Substitutions in a minibinder against a putative helicase from Micrococcaceae

The target is a putative helicase from Micrococcaceae.
Target sequence: MMVRNALFRRVELFADERDRILGELDEVSGWDADAWADAMDDYFDAYDDIYTDAEARSPKLVQIDDNVREHPGIWKVQQTFADPEDNFDWGIRAEVDLAASDDAGYPVLKILSVGEF
Starting binder, 92 residues: GELPEEVKKLAKEYAIEVVVLNQPLNPIVVEIIKKDGKIVAILEFDPDSNIVEVFADGEEPKYYKIKSAEEFKKILLEAKKKYKGVAKVYFM

Structure prediction before any mutation:
């Protein structure tokens, strides 16, 4: 299942400030274009850039909590942003709906937050 | 299937370092790292689809649906040569 691709595509869209496209992806989970734009405003107040190169794509910047005993049918996932100061204190927190993802044939994400950890 | 385990074995064979992250689905991820420590390319094998993604700076990602571990080996060795780096593998 290509969870890393789904998360990193959102990092790329965030870097391009494509809040409308991100909203189309995530409005079902309550993350519409305005929510994404607000997160961008806050991030770009703190940092001048967000990286989307191979360093930013490192598997070290993705964490997956698969404890389905505590959250049945759900993985909790986090994509950390690569910032210019190497603080790694911002990112996307989301859930993967395992049943919906199996039905869809691609990861079905619910964005929980985009912000400082 | 047998293919994910064969890819895992090949990735370990050609990597200078292996990192285990204790993740549930376990794409096999290979970083290509230059001598200065910079990551310049990433290969990701998805065991569900048998697709290898090759992600590199300044290039469109490339996708290969593989049917054998030999196809993975070819992609890995070509990436090491093209990007002039060593492999570090992550089992997620």
């Amino acid at each position: 299942m290509m969870v890393r691709n789904a998360l990193f595509r959102r990092v790329e869209l965030f870097a391009d400030e494509r809040d409308r496209i991100l909203g189309e992806l995530d409005e079902v989970s309550g993350w519409d274009a305005d929510a994404w734009a607000d997160a961008m405003d806050d991030y770009f107040d703190a940092y001048d850039d967000i990286y989307t190169d191979a360093e930013a794509r490192s598997p070290k910047l993705v964490q997956i909590d698969d404890n389905v005993r505590e959250h049945p049918g759900i993985w909790k996932v986090q994509q950390t942003f690569a910032d210019p100061e190497d603080n790694f204190d911002w990112g996307i927190r989301a859930e993967v709906d395992l049943a919906a993802s199996d039905d869809a044939g691609y990861p079905v994400l619910k964005i929980l937050s985009v912000g400082e950890f | 299937g047998e293919l994910p385990e064969e890819v895992k074995k090949l990735a370990k064979e050609y990597a200078i370092e292996v990192v285990v992250l204790n993740q549930p689905l376990n794409p096999i991820v290979v970083e290509i790292i230059k001598k200065d420590g910079k990551i310049v390319a990433i290969l990701e094998f998805d065991p569900d689809s048998n697709i290898v993604e090759v992600f590199a700076d300044g290039e469109e990602p490339k996708y290969y649906k593989i049917k054998s571990a030999e196809e993975f080996k070819k992609i890995l060795l070509e990436a090491k040569k093209k990007y002039k780096g060593v492999a570090k593998v992550y089992f997620m």
Every structure and every binding outcome described here is computed, not measured.

Round 1 tests I39->V + D57->Y on the starting design, the best design so far. In the binder, loop residue I39 packs on the target's A54 and E55, and its backbone hydrogen-bonds to E55. D57, in another loop, hydrogen-bonds through its side chain to the backbone of the target's A54, close to the like-charged D53. The predicted outcome of I39->V + D57->Y is a large loss of binding to the target. The modelled complex is too uncertain for new contacts to be read. Tyrosine may be too bulky where aspartate sat, but the two substitutions are not separated. The starting design remains the best.

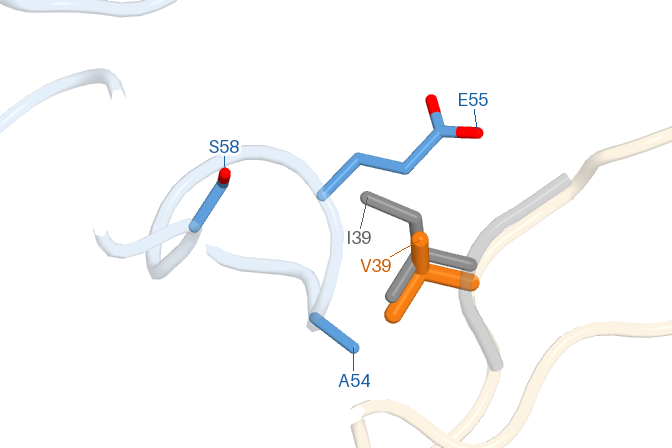
Close-up of I39->V with the target's A54, E55 and S58; the old side chain is gray, the new one orange and the target's residues blue. In every panel, a dashed line is a polar contact in that particular model; the description keeps to bonds found in a majority of the models.

Round 2 tests D46->S + D57->Y on the same design. D46, on strand 3, hydrogen-bonds through its side chain to the backbone of the target's M1 and packs on M1 and M2; D57 holds the A54 backbone as before. The predicted affinity conferred by D46->S + D57->Y trails that of the best design so far by a wide margin. No dependable placement emerges, so the new side chains have no readable contacts. Serine is shorter than aspartate and uncharged, which may weaken the hold on M1, but D57->Y could equally be responsible. The starting design is kept.

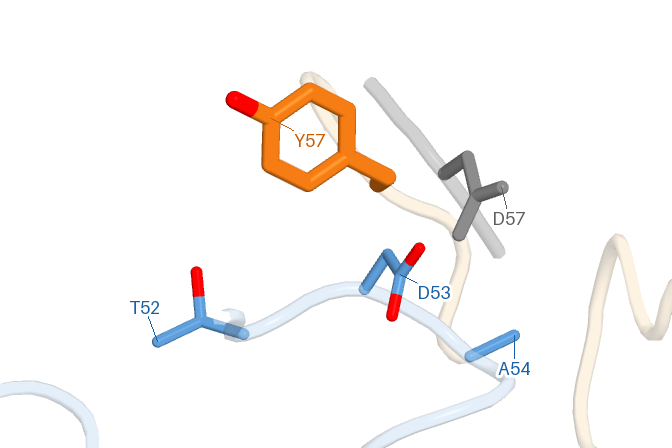
Close-up of D57->Y with the target's T52, D53 and A54.

Round 3 tests P24->R + L25->I + E31->I + E44->S. Loop residue P24 packs on the target's I64, D66 and W75, and its neighbor L25 packs on W75. On strand 2, E31 hydrogen-bonds to S58 and packs on P59. On strand 3, E44 packs on R4 and forms salt bridges with R4 and R57. Computed scoring of the four substitutions against the target places them far below the best design so far. The binder's position is not settled in the model. Serine at 44 cannot pair with the two target arginines, a likely cost among four changes. The starting design stays in place.

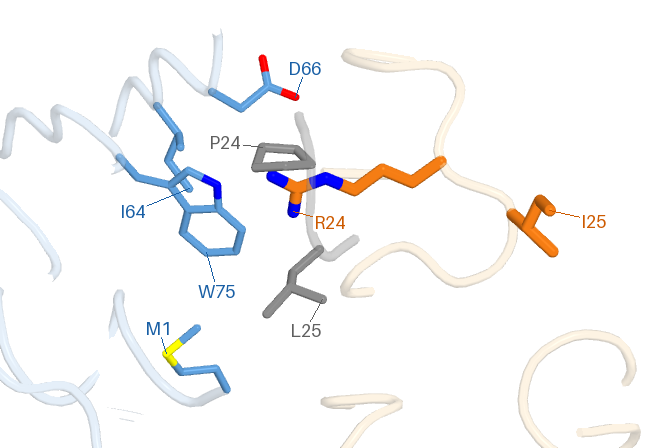
Close-up of P24->R and L25->I, with the variant laid onto the earlier design's pose, and the target's M1, I64, D66 and W75.

Round 4 tests D57->K + Y63->N. D57 bonds to the A54 backbone near the target's D53, while Y63, on strand 5, makes only slight contact with the target's M2 and N5. The predicted outcome of D57->K + Y63->N is a large loss of binding to the target. K57 now packs on D53 but no longer bonds to A54, and N63 has no lasting contact. Elsewhere, L25 gains R4 and I64, E31 loses its packing on P59, and E53 loses its hydrogen bond to N5. Lysine's charge suits D53, so the lost hydrogen bonds may matter more. The starting design is retained.

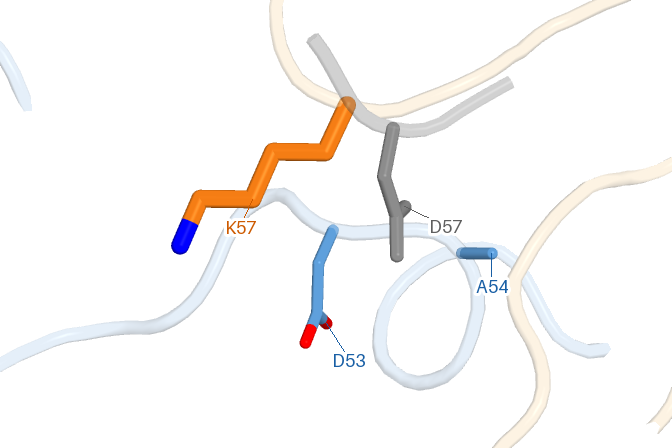
Close-up of D57->K with the target's D53 and A54.

Round 5 tests Q23->N + L25->T. Loop residue Q23 packs on the target's I64 and hydrogen-bonds through its side chain to that residue's backbone; L25 packs on W75. The predicted affinity conferred by Q23->N + L25->T exceeds that of the best design so far. Neither N23 nor T25 keeps a steady target contact, and P24 loses D66. In return, D48 packs on M1, Y63 packs on M2, and K88 no longer sits close to the like-charged K60. These shifts do not clearly explain the gain. Both substitutions are carried forward.

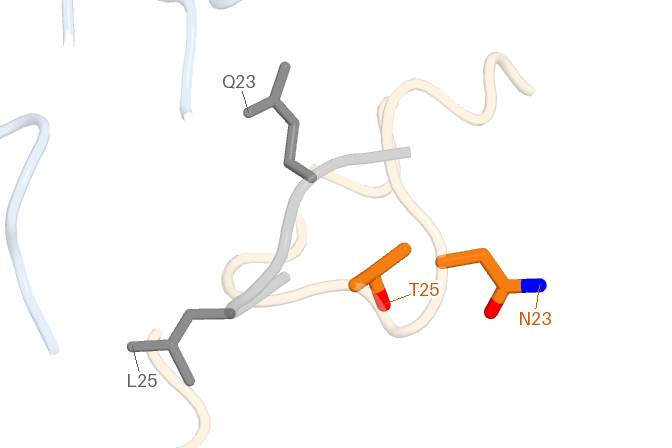
Close-up of Q23->N and L25->T, with the old binder laid onto the new pose and no target residue close enough to be drawn.

Round 6 tests I42->D + F55->M on the updated design. I42, on strand 3, packs on the target's A54 and R57. F55, on strand 4, packs on F8, D53, A54 and R57. Computed scoring of I42->D + F55->M against the target places it far below the best design so far. D42 forms salt bridges with R4 and R57, and D57 gains one with R57, but E44 and E53 lose theirs with R57. M55 keeps only R57. Y63 leaves M2, L21 gains P59, and K88 returns near K60. The added acid seems to redistribute the pairing with R57 while nonpolar and aromatic packing is lost. The round 5 design remains the best.

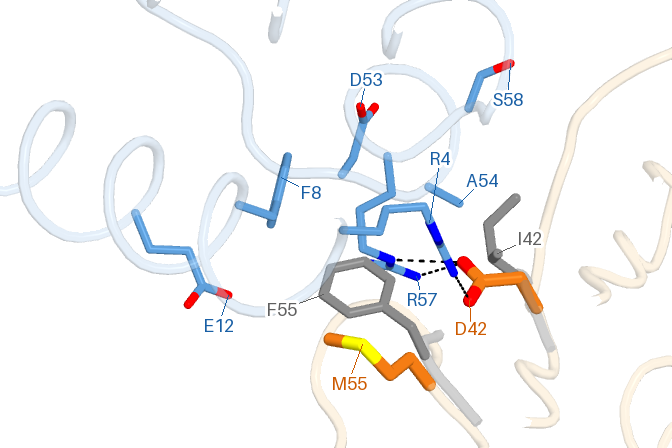
Close-up of F55->M and I42->D with the target's R4, F8, E12, D53, A54, R57 and S58.

Round 7 tests N26->Q + E31->R + I39->L + E44->D. N26, on strand 2, packs on the target's W75. E31 holds S58 and P59, I39 holds A54 and E55, and E44 pairs with R4 and R57. The predicted outcome of these four substitutions is a large loss of binding to the target. The model offers no trustworthy arrangement to examine. Aspartate keeps the charge at 44 but is shorter, so it may reach the arginines less well; the other three changes could also contribute. The round 5 design is kept.

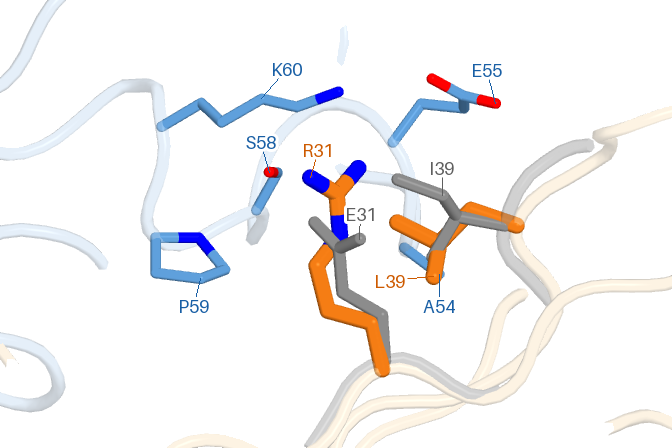
Close-up of I39->L and E31->R, with the variant laid onto the earlier design's pose, and the target's A54, E55, S58, P59 and K60.

Round 8 tests V40->D + E53->H + D57->V + Y90->Q. V40, on strand 3, only grazes the target's A54. E53, on strand 4, hydrogen-bonds to N5 and forms a salt bridge with R57. D57 bonds to the A54 backbone, and Y90, on strand 6, packs on P59 and K60. The predicted affinity conferred by the set trails that of the best design so far by a wide margin. Its contacts cannot be resolved. Valine's side chain cannot hydrogen-bond to A54, one plausible cost among several. The round 5 design stays.

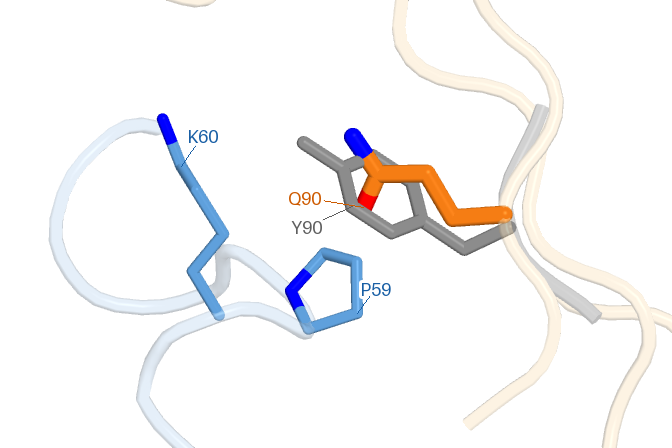
Close-up of Y90->Q, with the variant laid onto the earlier design's pose, and the target's P59 and K60.

Round 9 tests I42->H + E44->M + S49->A + E53->R. I42 packs on the target's A54 and R57, E44 and E53 both pair with R57, and loop residue S49 lightly touches M2. Computed scoring of the set against the target places it far below the best design so far. Again the pose is too doubtful to interpret. Removing two acids near R57, and adding a base in place of one, probably disfavors binding, though the set is not dissected. Nothing is carried forward.

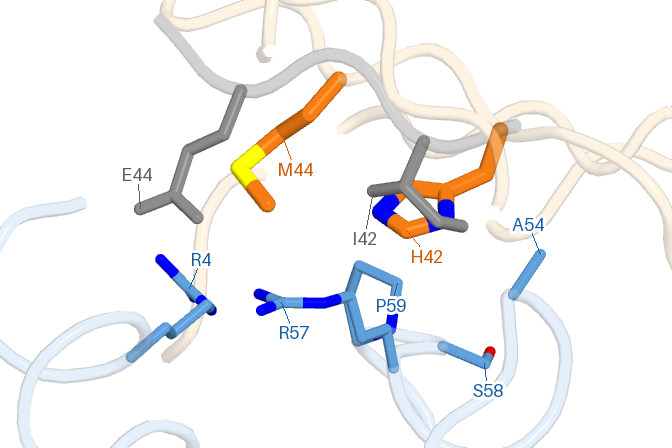
Close-up of I42->H and E44->M with the target's R4, A54, R57, S58 and P59.

Round 10 tests I39->N + D48->P + S49->V + Y90->S. I39 packs on the target's A54 and E55 with a backbone bond to E55. Loop residue D48 packs on M1 and bonds through its side chain to the M1 backbone. S49 grazes M2, and Y90 packs on P59 and K60. The predicted outcome of the set is a large loss of binding to the target. N39 keeps A54 and the backbone bond, P48 loses M1, V49 only brushes M1 and M2, S90 keeps P59 alone, and Y63 leaves M2. Proline's side chain cannot replace the hydrogen bond from D48, which may contribute. The round 5 design remains the best.

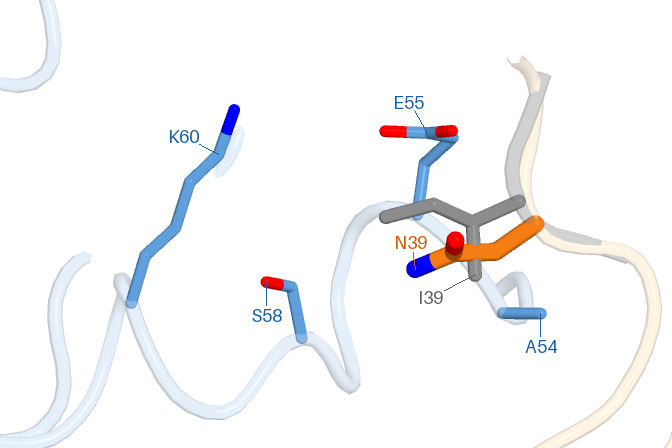
Close-up of I39->N with the target's A54, E55, S58 and K60.

Round 11 tests I42->M + Y90->L. I42 packs on the target's A54 and R57, and Y90 on P59 and K60. The predicted affinity conferred by I42->M + Y90->L trails that of the best design so far by a wide margin. No reliable contacts can be assigned. Both replacements are nonpolar, so side-chain shape, including tyrosine's aromatic ring, may matter here as well as greasiness. The round 5 design is kept.

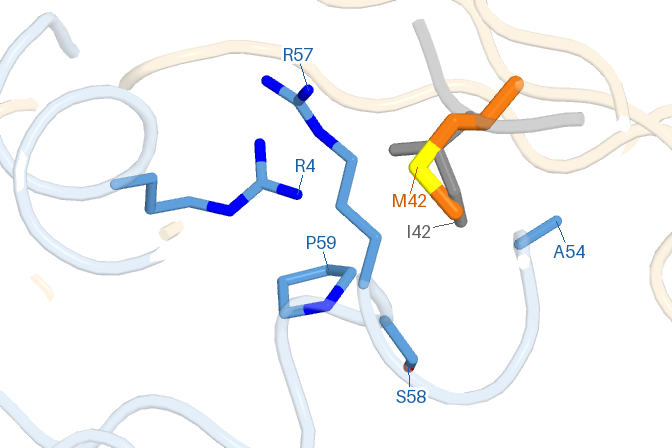
Close-up of I42->M with the target's R4, A54, R57, S58 and P59.

Round 12 tests I16->K + L21->K + P24->S + N26->G. Loop residue I16 has no steady target contact, L21 on strand 1 grazes P59, P24 grazes D66, and N26 packs on W75. Computed scoring of the set against the target places it level with the best design so far. K16 still has no steady contact, K21 brushes P59, V62 and Q63, and S24 and G26 touch nothing steadily. M92 also loses V62. The lost contacts may have been minor, or offset within the set. None of the four is carried forward.

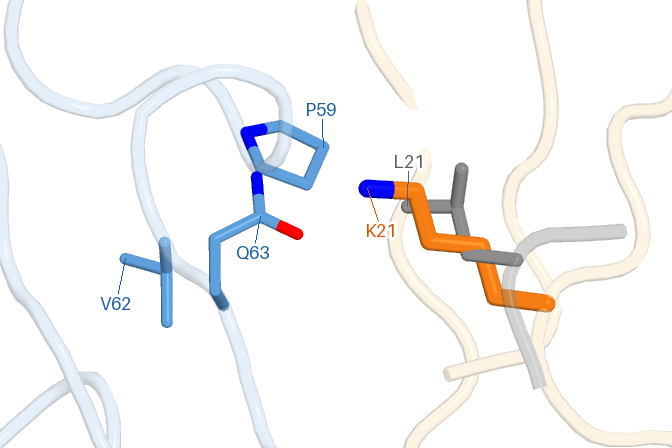
Close-up of L21->K with the target's P59, V62 and Q63.

Round 13 tests N26->Q + K38->E + E44->Q + D57->Q. N26 packs on the target's W75, loop residue K38 grazes E55, E44 pairs with R4 and R57, and D57 bonds to the A54 backbone. The predicted outcome of the set is a large loss of binding to the target. The complex is not modelled firmly enough to show what replaces these contacts. Glutamine is close to glutamate in size but lacks its charge, so lost pairing at 44 is a reasonable suspect. The round 5 design stays the best.

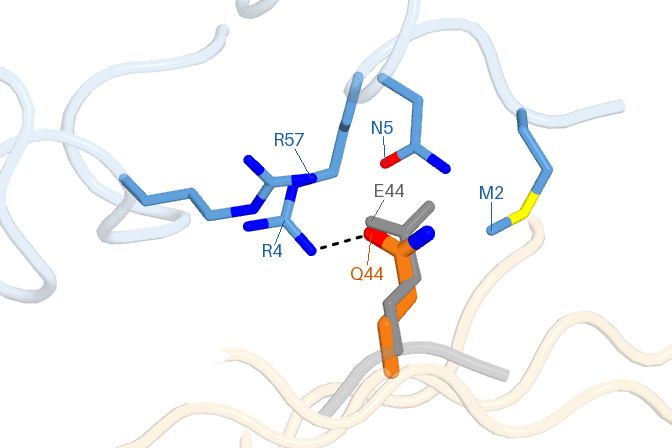
Close-up of E44->Q with the target's M2, R4, N5 and R57.

Round 14 tests T25->L + P27->A + D57->N + P61->S. T25, P27 on strand 2 and loop residue P61 have no steady target contact; D57 bonds to the A54 backbone beside the like-charged D53. The predicted affinity conferred by the set exceeds that of the best design so far by a wide margin. L25 now packs on V3, R4, I64 and W75. N57 keeps the A54 bond without the like charge, while A27 and S61 remain out of contact. N23 and P24 gain I64, and P24 also gains D66; V29 loses R4, D48 its packing on M1, and M92 loses V62. Leucine's larger nonpolar surface is a likely contributor, though not an isolated one. All four substitutions are carried forward.

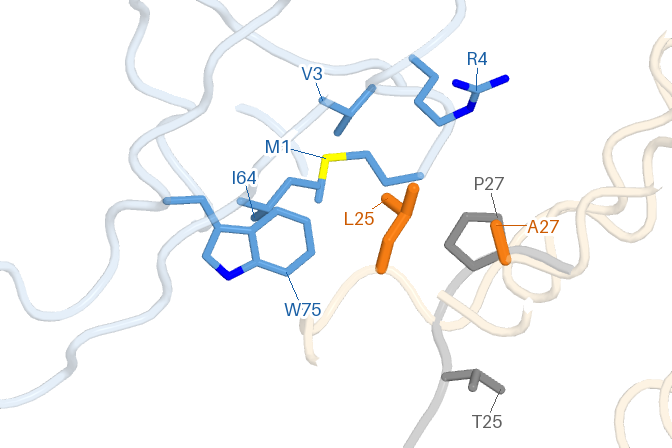
Close-up of T25->L and P27->A, with the old binder laid onto the new pose, and the target's M1, V3, R4, I64 and W75.

Round 15 tests I16->K + D48->E + N57->D + M92->P on this new design. I16 has no steady contact, D48 bonds to the M1 backbone, N57 bonds to the A54 backbone, and M92 on strand 6 packs on the target's R4 and P59. Computed scoring of the set against the target places it level with the best design so far. E48 keeps its bond and packs on M1, and D57 keeps its bond but sits near D53 again. K16 stays out of contact and P92 loses its packing. Retaining both side-chain hydrogen bonds may help the set hold level. The round 14 design is kept.

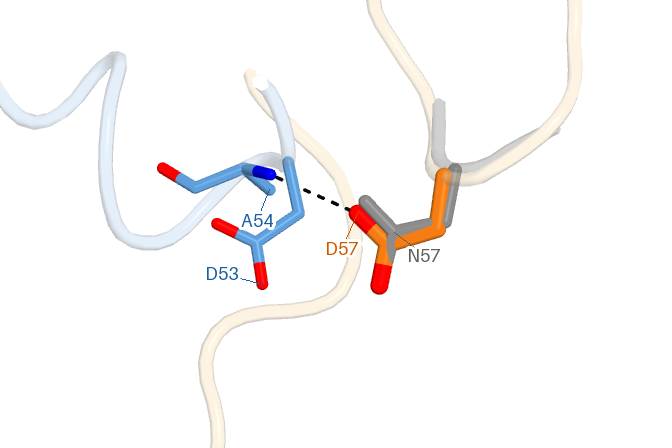
Close-up of N57->D with the target's D53 and A54.

Round 16 tests E31->H + N57->F. E31 hydrogen-bonds to the target's S58 and packs on P59; N57 bonds to the A54 backbone. The predicted outcome of E31->H + N57->F is a large loss of binding to the target. The new side chains cannot be placed with any assurance. Phenylalanine is bulky and its side chain cannot make the hydrogen bond at A54, which may explain part of the loss. The round 14 design remains the best.

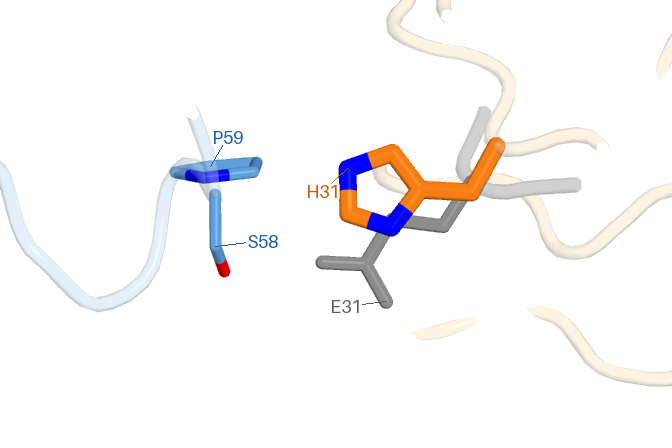
Close-up of E31->H with the target's S58 and P59.

Round 17 tests N23->P + K38->R + A41->T + F55->L. N23 packs on the target's I64, K38 grazes E55, A41 on strand 3 grazes A54, and F55 packs on F8, D53, A54 and R57. The predicted affinity conferred by the set trails that of the best design so far. P23 loses I64, L55 keeps only F8 and R57, and R38 and T41 still only graze their neighbors. V29 gains R4, but D46 loses its packing on M1 and Y63 leaves M2. Leucine lacks phenylalanine's aromatic ring, which may account for the reduced packing at 55. The round 14 design is retained.

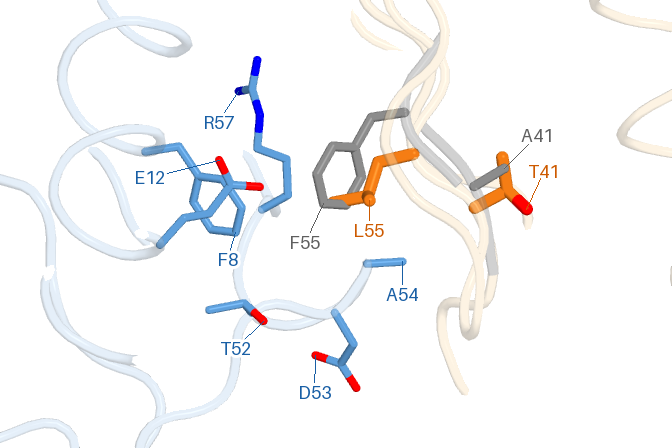
Close-up of F55->L and A41->T with the target's F8, E12, T52, D53, A54 and R57.

Round 18 tests V40->L + E44->K + D48->Q + S49->L. V40 grazes the target's A54, E44 pairs with R4 and R57, D48 bonds to the M1 backbone, and S49 grazes M2. Computed scoring of the set against the target places it far below the best design so far. K44 sits near the like-charged R4 with no salt bridge, Q48 keeps its bond, and L40 and L49 have no steady contact. D46 loses its bond to M1, E53 its bond to N5, and F55 its packing on F8. Charge repulsion at 44 is a probable cause, though not an isolated one. Nothing is carried forward.

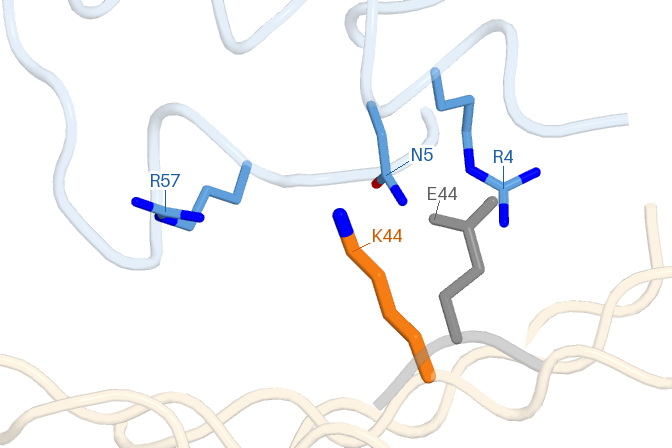
Close-up of E44->K with the target's R4, N5 and R57.

The overall best is the round 14 design, predicted to bind far better than the starting design. It differs from the start by Q23->N, P27->A, D57->N and P61->S; position 25 is leucine again.
Final binder sequence: GELPEEVKKLAKEYAIEVVVLNNPLNAIVVEIIKKDGKIVAILEFDPDSNIVEVFANGEESKYYKIKSAEEFKKILLEAKKKYKGVAKVYFM

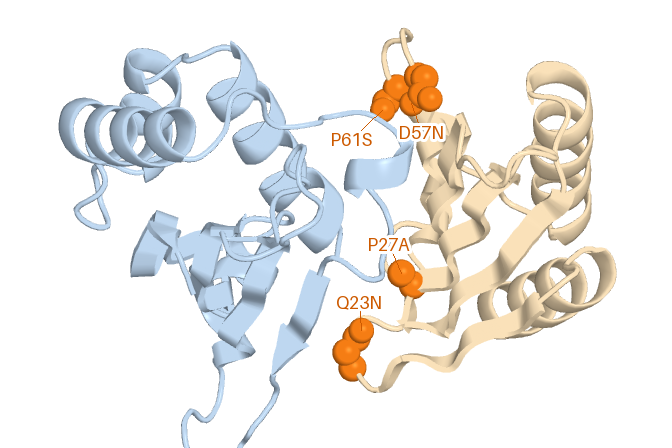
The whole final complex, with the target pale blue, the binder pale orange and the side chains that differ from the start shown as orange spheres.

The predictions favor a binder that meets the target's R4 and R57 with acids. E44 and E53 fill that role, and every set that replaces either is predicted to lose heavily, even when aspartate keeps the charge at 44. Basic residues at these positions are best avoided. Between the acids, I42 and F55 supply nonpolar and aromatic packing around A54, R57 and F8; polar or differently shaped replacements appear only in losing sets.

At the edge of the site, E31 suits S58 and P59, Y90 suits P59 and K60, and I39 suits A54 and E55. No replacement tried at these three positions escapes a predicted large loss, but each was tested alongside other changes. Position 57 favors a short polar side chain that bonds to the A54 backbone: asparagine and aspartate both appear in sets that hold up, while larger or nonpolar ones do not. An acid at 48 suits the M1 backbone, with glutamate apparently tolerated, and D46 probably helps there too.

Leucine at 25 offers broad nonpolar contact with V3, R4, I64 and W75, although threonine there was part of one predicted gain, so its value may depend on its neighbors. Positions 16, 21 and 92 look more permissive, since changes there occur in sets predicted to hold level. The individual effects of Q23->N, P27->A and P61->S remain unresolved.